An antibody Fv against ribosomal protein eL18

The starting design is an antibody Fv that sits with both chains against large ribosomal subunit protein eL18 from Methanosphaerula palustris. All structures here are computer models, and all effects on binding are predicted from them, not measured.

Target: MTGRVKKTNPRLTSLITTLKDASRTGEVKIWRDIANRLEASTSAHAEVNISKINRYAAEGETILVPGKVLGSGMLNQSVRVAALNFSESAVSKIAKAQGTCMTIEELLANNPKGSRVRILR

Starting design: VH: QVQLVQSGAEVKKPGASVKVSCKASGYTFTDYFMHWVRQAPGQGLEWMGYIIPFFGLTKYAQNFQDRVTMTRDTSISTAYMELSRLRSDDTAVYYCARREPGPGYISGFAYWGQGTTVTVSS VL: DIVMSQSPSSLSASVGDRVTITCKSSQSLNGGNFGPNYVAWYQQKPGKSPKLLIYWTDKRASGVPDRFSGSGSGTDFTLTISSLQPEDFATYYCQQGFFESTFGQGTKLEIK

Predicted starting complex, target first:
């Protein structure tokens, strides 16, 4: 991923660096993949609606969106979702379904092995 | 019932090293970063760095880069911070600290050790 | 490293007053379209470990009274205590960052 756009956002720079370090040290490929996706320009970051999450969610998995979760659609199951950001309606719908919202930073901090994580974009 | 219990006070001479321990209980030690923060008498809080216990991966504040070493022993759920080449202005209370987990809203440092006073004097 | 410049360094106020403490970061902390700013506020009383009040710029930690509120974006962040109580005598610190962190230098609040 050489030649990617440099990020000036301190939050994003810190996250990308930490993901790369964790991937290298722990040999956890998912963190490198996410770091590479986040290094892309902002327009290339994922934007995933609730309906897509509902369609692809599987029990025991955490959905990782390398971008923003939007609130369009219906959610009829409990889900665990990590992303850079969530719309207010997405947070509300996930909470009403007894699910969990978290940031990618939180996911790395609480699941450094990357166990049972599915990337959705 | 998360608890962070630190080792006792230390008195050191300039040029020596100090190693402070932080024993964690009430949670899975390897699932969370452990941070170290110090506070000189009458001064503010100064972040020193963190360790990711699962990996042993560390990141240090620039001011401490050459003098601090953070390690852990996962078999006893204990983190360590060692500061070398001590000076009198390293006299401080040293804290370990951990963030609180939470759905969608990971917090700041919600859990702190009781602090370890390190006094550096001739 | 990002510097957090906190002001004022000290202040005195009466019970019932509204108090505002500010922090200014050396770089913009905007998440832009990426979401939250990792800015937190702490209260520390003499001889005690710091206590988390606010995280993610404007979210109250568990058990924190609703007279404490946080706000801000970009480089400017504030802690507001809407009606001071006697137990609010303490030093207050801002903090930025999730992995790497920096603290403001503190604001000593005296109530009288």
């Amino acid at each position: 991923m050489t030649g990617r756009v440099k990020k000036t956002n301190p939050r994003l720079t810190s996250l990308i660096t930490t993901l790369k370090d964790a991937s290298r040290t722990g040999e956890v490929k998912i963190w490198r993949d996410i770091a590479n996706r986040l290094e892309a320009s902002t327009s290339a970051h994922a934007e995933v609606n609730i309906s897509k999450i509902n369609r692809y969610a599987a029990e025991g998995e955490t959905i990782l969106v390398p971008g923003k979760v939007l609130g369009s659609g219906m959610l009829n199951q409990s889900v665990r979702v990590a992303a850079l950001n969530f719309s207010e309606s997405a947070v509300s719908k996930i909470a009403k379904a007894q699910g969990t919202c978290m940031t990618i930073e939180e996911l790395l901090a609480n699941n450094p092995k990357g166990s049972r994580v599915r990337i959705l974009r | 019932q998360v608890q962070l219990v630190q080792s006792g006070a230390e008195v050191k001479k300039p040029g020596a090293s100090v190693k402070v321990s932080c024993k964690a209980s009430g949670y899975t030690f390897t699932d969370y970063f452990m941070h170290w923060v110090r506070q000189a008498p009458g001064q503010g809080l100064e972040w020193m760095g963190y360790i990711i216990p699962f990996f042993g991966l560390t990141k240090y504040a620039q001011n401490f880069q050459d003098r601090v070493t953070m390690t852990r022993d996962t078999s006893i759920s204990t983190a360590y911070m060692e500061l070398s080449r001590l000076r009198s202005d390293d006299t401080a209370v040293y804290y370990c600290a951990r963030r609180e987990p939470g759905p969608g809203y990971i917090s700041g440092f919600a859990y702190w050790g009781q602090g370890t006073t390190v006094t550096v004097s001739s | 490293d990002i510097v957090m410049s906190q002001s004022p360094s000290s202040l005195s106020a009466s019970v019932g007053d509204r108090v505002t403490i500010t922090c200014k970061s050396s770089q913009s902390l905007n998440g832009g379209n990426f979401g939250p700013n990792y800015v937190a506020w702490y209260q520390q009383k003499p001889g005690k470990s710091p206590k988390l009040l606010i995280y993610w710029t404007d979210k109250r930690a568990s058990g924190v009274p609703d007279r404490f509120s946080g706000s801000g974006s970009g480089t400017d962040f504030t802690l507001t205590i809407s009606s001071l109580q006697p137990e609010d005598f303490a030093t207050y610190y801002c903090q930025q960052g999730f992995f790497e962190s920096t603290f403001g230098q503190g604001t000593k609040l005296e109530i009288k």

Binder residues carry H: or L: for the heavy or light chain, numbered sequentially along each; target residues have no prefix. In the heavy chain, H:F55 and H:L57 cover the helix around A22 and T25, while CDR-H3 meets C101 and E106. In the light chain, CDR-L1 lies against N9, R11 and T103, and L:F98 and L:F99 rest on the helix around E105.

The first mutant is H:F55Y + L:N33D + L:P36G + L:E100P. Originally H:F55 contacts A22, G26, V28 and P112, L:N33 grazes N85, L:P36 meets R11 and T103, and L:E100 hydrogen-bonds to S14. Predicted affinity falls sharply. No reliable pose emerges, so the cause is uncertain, though removing one proline and adding another could reshape the light-chain loops.

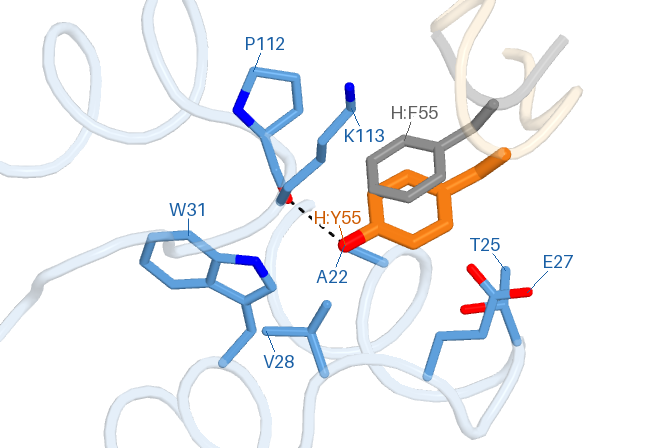
H:F55Y, with the old side chain gray, the new one orange, and target residues including A22, V28 and P112 blue. Each close-up shows one of several predicted models, with close polar atoms joined by dashes; only those that persist from model to model count as bonds in the text.

Again from the start comes H:D31N + H:Y32L + L:G31E. Both heavy-chain residues brush A109 and N110, and the glycine has no stable contact. The modelled interface improves, and this becomes the working design. The heavy-chain contacts stay marginal, while L:E31 takes over a backbone hydrogen bond to N9 from L:N30. That exchange hardly explains the gain.

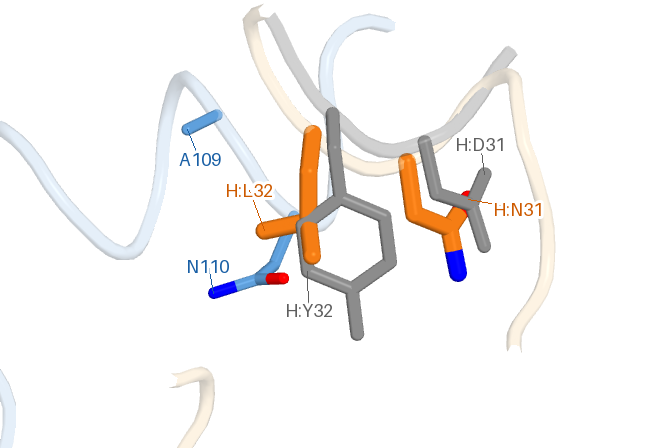
H:D31N and H:Y32L beside target A109 and N110.

H:L57Y + L:N30Q + L:E100Y replaces the leucine on D21 and T25, an asparagine skimming N9, and the glutamate bonded to S14. It is a poorer predicted binder and is dropped. H:Y57 adds a hydrogen bond to D21, but the S14 bond disappears and L:F99 leaves L15, losses that may outweigh it.

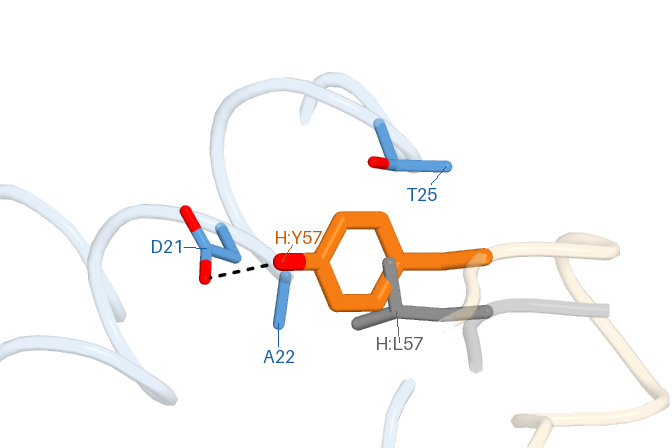
H:L57Y with target D21, A22 and T25.

In H:F55K + H:P101V, the outgoing phenylalanine lies against A22, T25, G26, V28 and P112, and the proline just reaches N110. Predicted affinity is far lower, so the working design stands. Without a dependable pose, neither mutation can be singled out.

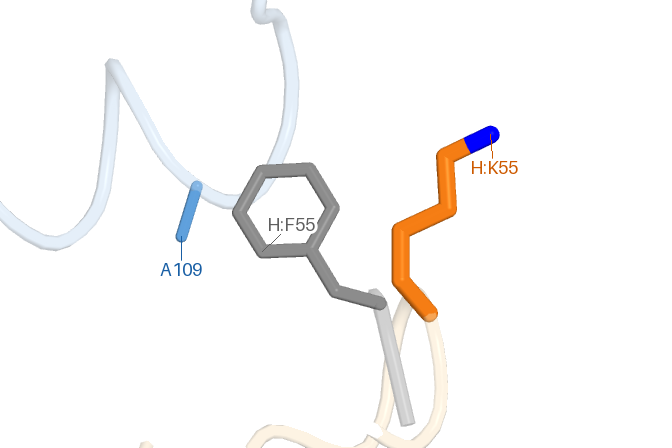
H:F55K near target A109, with the old binder laid onto the new pose.

H:L57S + L:Y38N + L:E100M revisits the contacts with D21, T25 and S14, and replaces a tyrosine that leans on R11 and hydrogen-bonds to T103 and E105. The modelled interface deteriorates badly, and the mutant is discarded. H:S57 bonds to T25, but L:N38 and L:M100 scarcely reach the target, and L:F99 again leaves L15. The combined light-chain losses are a plausible cause.

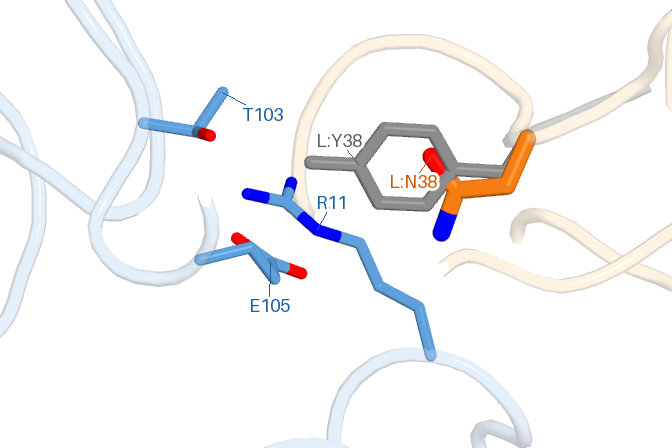
L:Y38N with target R11, T103 and E105.

Next is L:E31N + L:F34L + L:Y38K + L:E100Q. It alters the hydrogen-bond partners of N9, T103, E105 and S14, plus a phenylalanine nestled among N9, L12, H45 and L84. The set is predicted to be tolerated, with no real gain, and is not kept. L:N31 bonds to N9 and L:L34 retains most of the packing, while L:K38 and L:Q100 disengage. The pose shifts, and new heavy-chain contacts with A22, L108 and N110 may compensate, so the tyrosine appears dispensable in this setting.

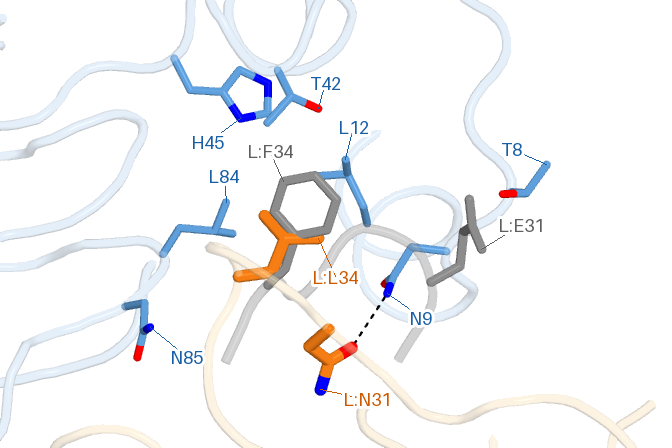
L:F34L and L:E31N among target N9, L12, H45 and L84.

H:T30H + H:L32F + H:Y105V changes two residues on the fringe of P112, A109 and N110, and a tyrosine resting on F86. Predicted affinity is essentially unchanged, and the working design stays. H:V105 gives up F86, but H:F32 settles on N110 and H:I106 on E106 and N110, perhaps an even trade.

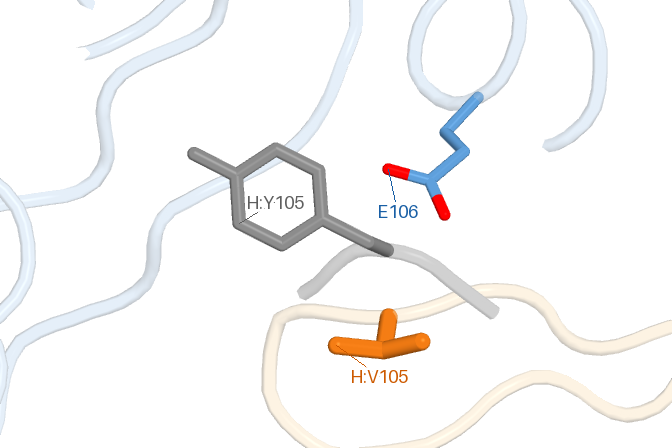
H:Y105V near target E106, with the old binder superposed on the new pose.

H:F55K + H:L57T + L:F34L replaces the ring spanning A22, V28 and P112, the leucine over D21 and T25, and the ring by L12, H45 and L84. Predicted affinity rises, and all three are carried forward. H:K55 keeps T25 and G26, H:T57 adds a hydrogen bond to T25, and L:L34 holds N9 and L12. Meanwhile H:F33 gains L108 and H:I52 gains P112. Threonine probably suits this polar helix face because it can both pack and bond, though its share is not isolated. The earlier H:F55K result evidently depended on context.

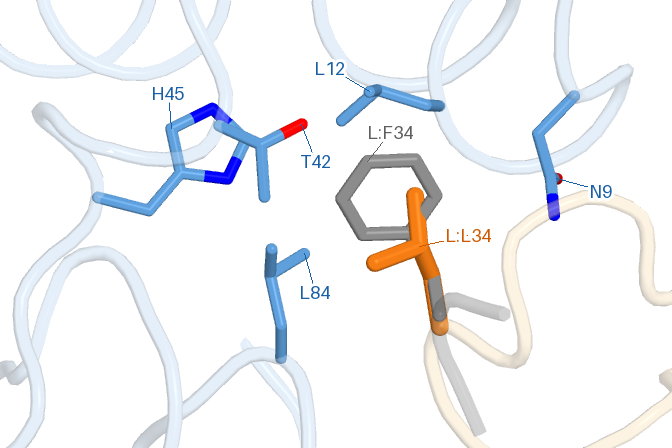
L:F34L with target N9, L12, T42, H45 and L84.

L:N30L + L:G32K alters an asparagine that grazes N9 and a glycine without a lasting partner. The pair is predicted to be severely damaging and is set aside. There is no trustworthy pose, and such slight original contacts offer no explanation.

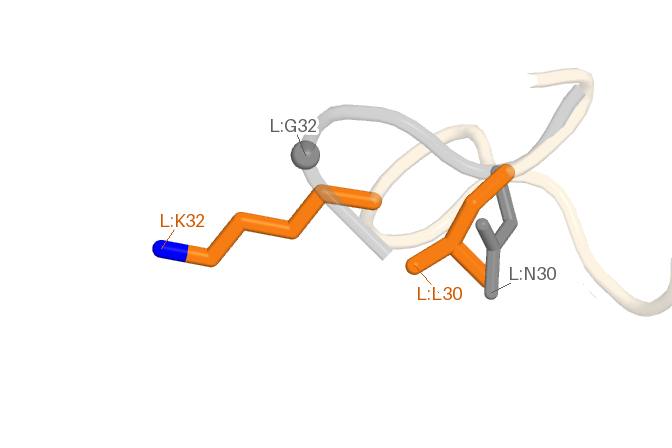
L:N30L and L:G32K, with the old binder laid onto the new pose and no target residue close enough to draw.

In H:P101V + L:L29Y + L:P36R + L:T57A, only L:P36 starts with a firm contact, on T103. H:P101 brushes N110, L:L29 brushes N9 and P10, and L:T57 has no regular partner. Predicted affinity is slightly higher, making this the working design. H:V101 now meets N110 and L:Y29 meets R11, while L:R36 forms a salt bridge with E106 and a hydrogen bond to the C101 backbone. H:T30 and H:N31 bond to K113, and L:L34 now lies on F86, C101 and M102. The charge pairing probably helps, with lost contacts at N9 perhaps offsetting part of the gain.

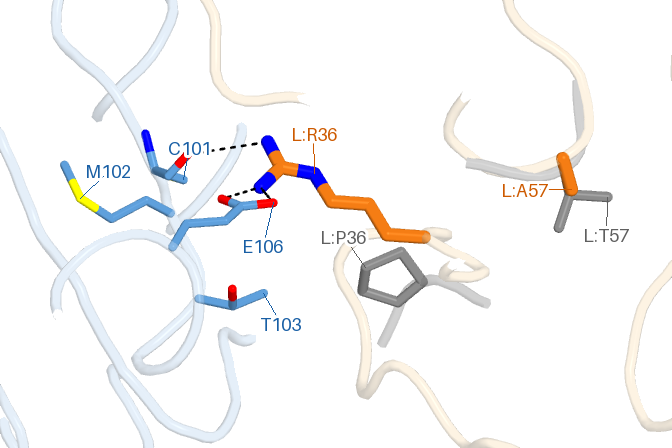
L:P36R and L:T57A with target C101, T103 and E106, the old binder overlaid on the new pose.

H:L32Y + H:F54L + L:L34F restores two starting residues and trims a ring. Beforehand, H:L32 touches N110, H:F54 touches K113, and L:L34 occupies the F86 patch. Predicted affinity falls, so none is kept. L:F34 extends to V91 and T103 and H:L54 adds P112, but the hydrogen bonds to K113 vanish and H:I52 leaves P112. Extra packing at one end may come at the other's expense.

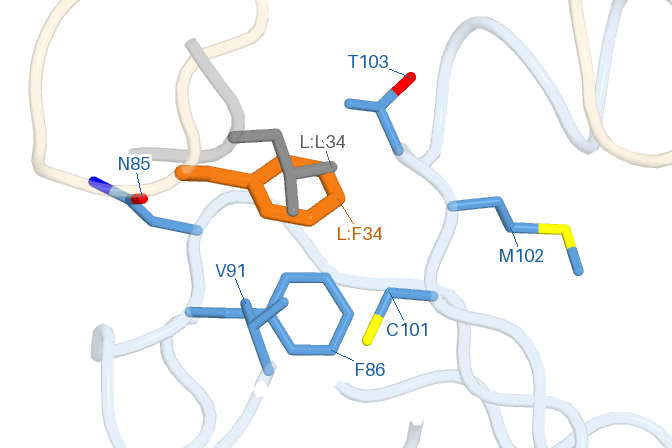
L:L34F among target F86, V91, C101 and M102.

H:T30E + H:N31T + H:K55H + L:F98K replaces both hydrogen-bond partners of K113, the lysine on T25, and the ring across E105, E106 and A109. This is a much poorer predicted binder and is rejected. Salt bridges do form, from H:E30 to K113 and from L:K98 to E105, and H:H55 bonds to the A22 backbone. However, L:K98 loses E106 and A109 and brings positive charge near R11, while H:F33 leaves T18 and A109. Repulsion and lost packing may outweigh the new bridges.

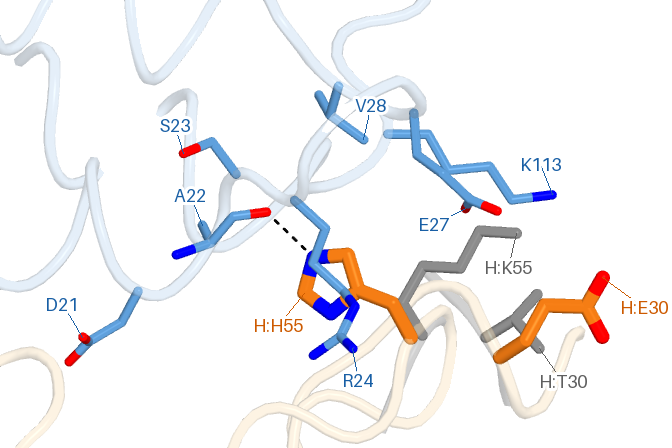
H:K55H and H:T30E with target A22, R24 and K113.

H:S107A + L:G32K changes a serine with no persistent contact and a glycine now skimming R11 and N85. The pair is predicted to be advantageous and joins the working design. Neither new residue steadily engages the target. Instead, H:I106 gains E106 and L:Y29 gains S14, while H:Y105 withdraws from M102, E106 and N110. The benefit is presumably indirect, perhaps through loop shape. L:G32K fared very differently alongside L:N30L in an earlier background.

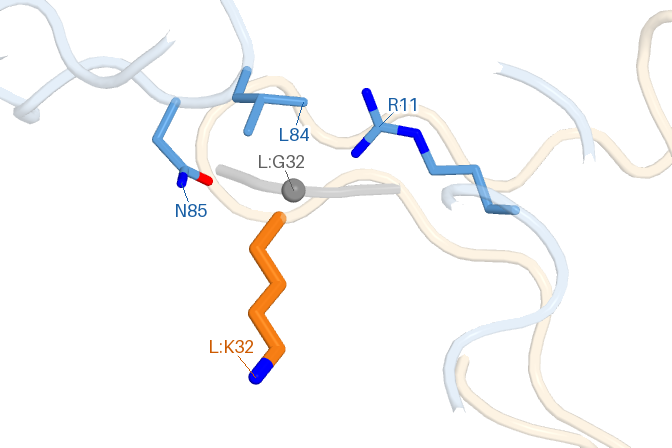
L:G32K with target R11, L84 and N85.

H:T57Y + L:R36E + L:F99A replaces the threonine bonded to T25, the arginine paired with E106, and the ring among L15, T18, E105 and L108. Predicted affinity falls steeply, and the mutant is not adopted. No convincing pose is found, but placing an acid beside E106 and stripping a well-packed ring are both likely liabilities.

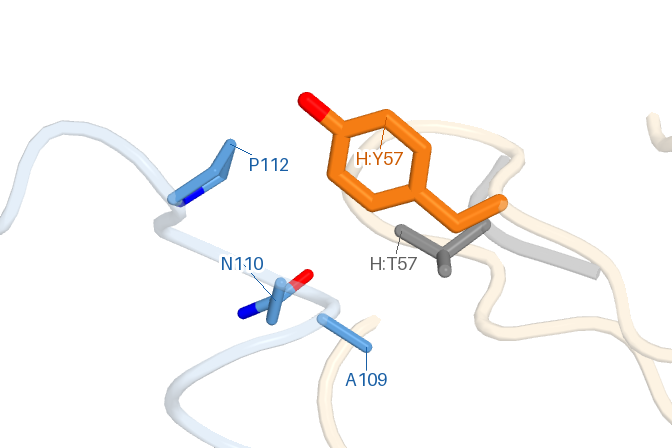
H:T57Y with target A109, N110 and P112, the old binder laid onto the new pose.

The best design overall is a far better predicted binder than the start, with a confidently modelled interface. It carries H:D31N + H:Y32L + H:F55K + H:L57T + H:P101V + H:S107A and L:L29Y + L:G31E + L:G32K + L:F34L + L:P36R + L:T57A.

Final design: VH: QVQLVQSGAEVKKPGASVKVSCKASGYTFTNLFMHWVRQAPGQGLEWMGYIIPFKGTTKYAQNFQDRVTMTRDTSISTAYMELSRLRSDDTAVYYCARREVGPGYIAGFAYWGQGTTVTVSS VL: DIVMSQSPSSLSASVGDRVTITCKSSQSYNEKNLGRNYVAWYQQKPGKSPKLLIYWADKRASGVPDRFSGSGSGTDFTLTISSLQPEDFATYYCQQGFFESTFGQGTKLEIK

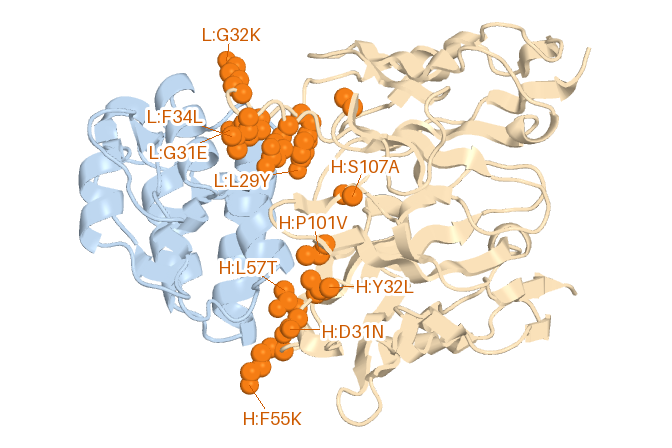
The final complex, with the target pale blue, the binder pale orange, and side chains that differ from the start as orange spheres.

For this target, the predictions favor an aromatic core, with H:F33, L:F98 and L:F99 covering the helical surface around L15, T18, E105, L108 and A109. Beside it they favor arginine at L:36 to pair with E106, supported by hydrogen bonds from L:Y38, with leucine at L:34 on the F86 patch and tyrosine at L:29 over P10, R11 and S14. Polar side chains suit the edges: H:T57 at T25, H:N31 at K113 and L:E100 at S14.

The models argue against a small or charged residue in place of the CDR-L3 rings, an acid facing E106, and tyrosine at H:57. Every mutation was tried in company, however, so these preferences are inferred from combinations, and any new contact should be weighed against what it displaces elsewhere.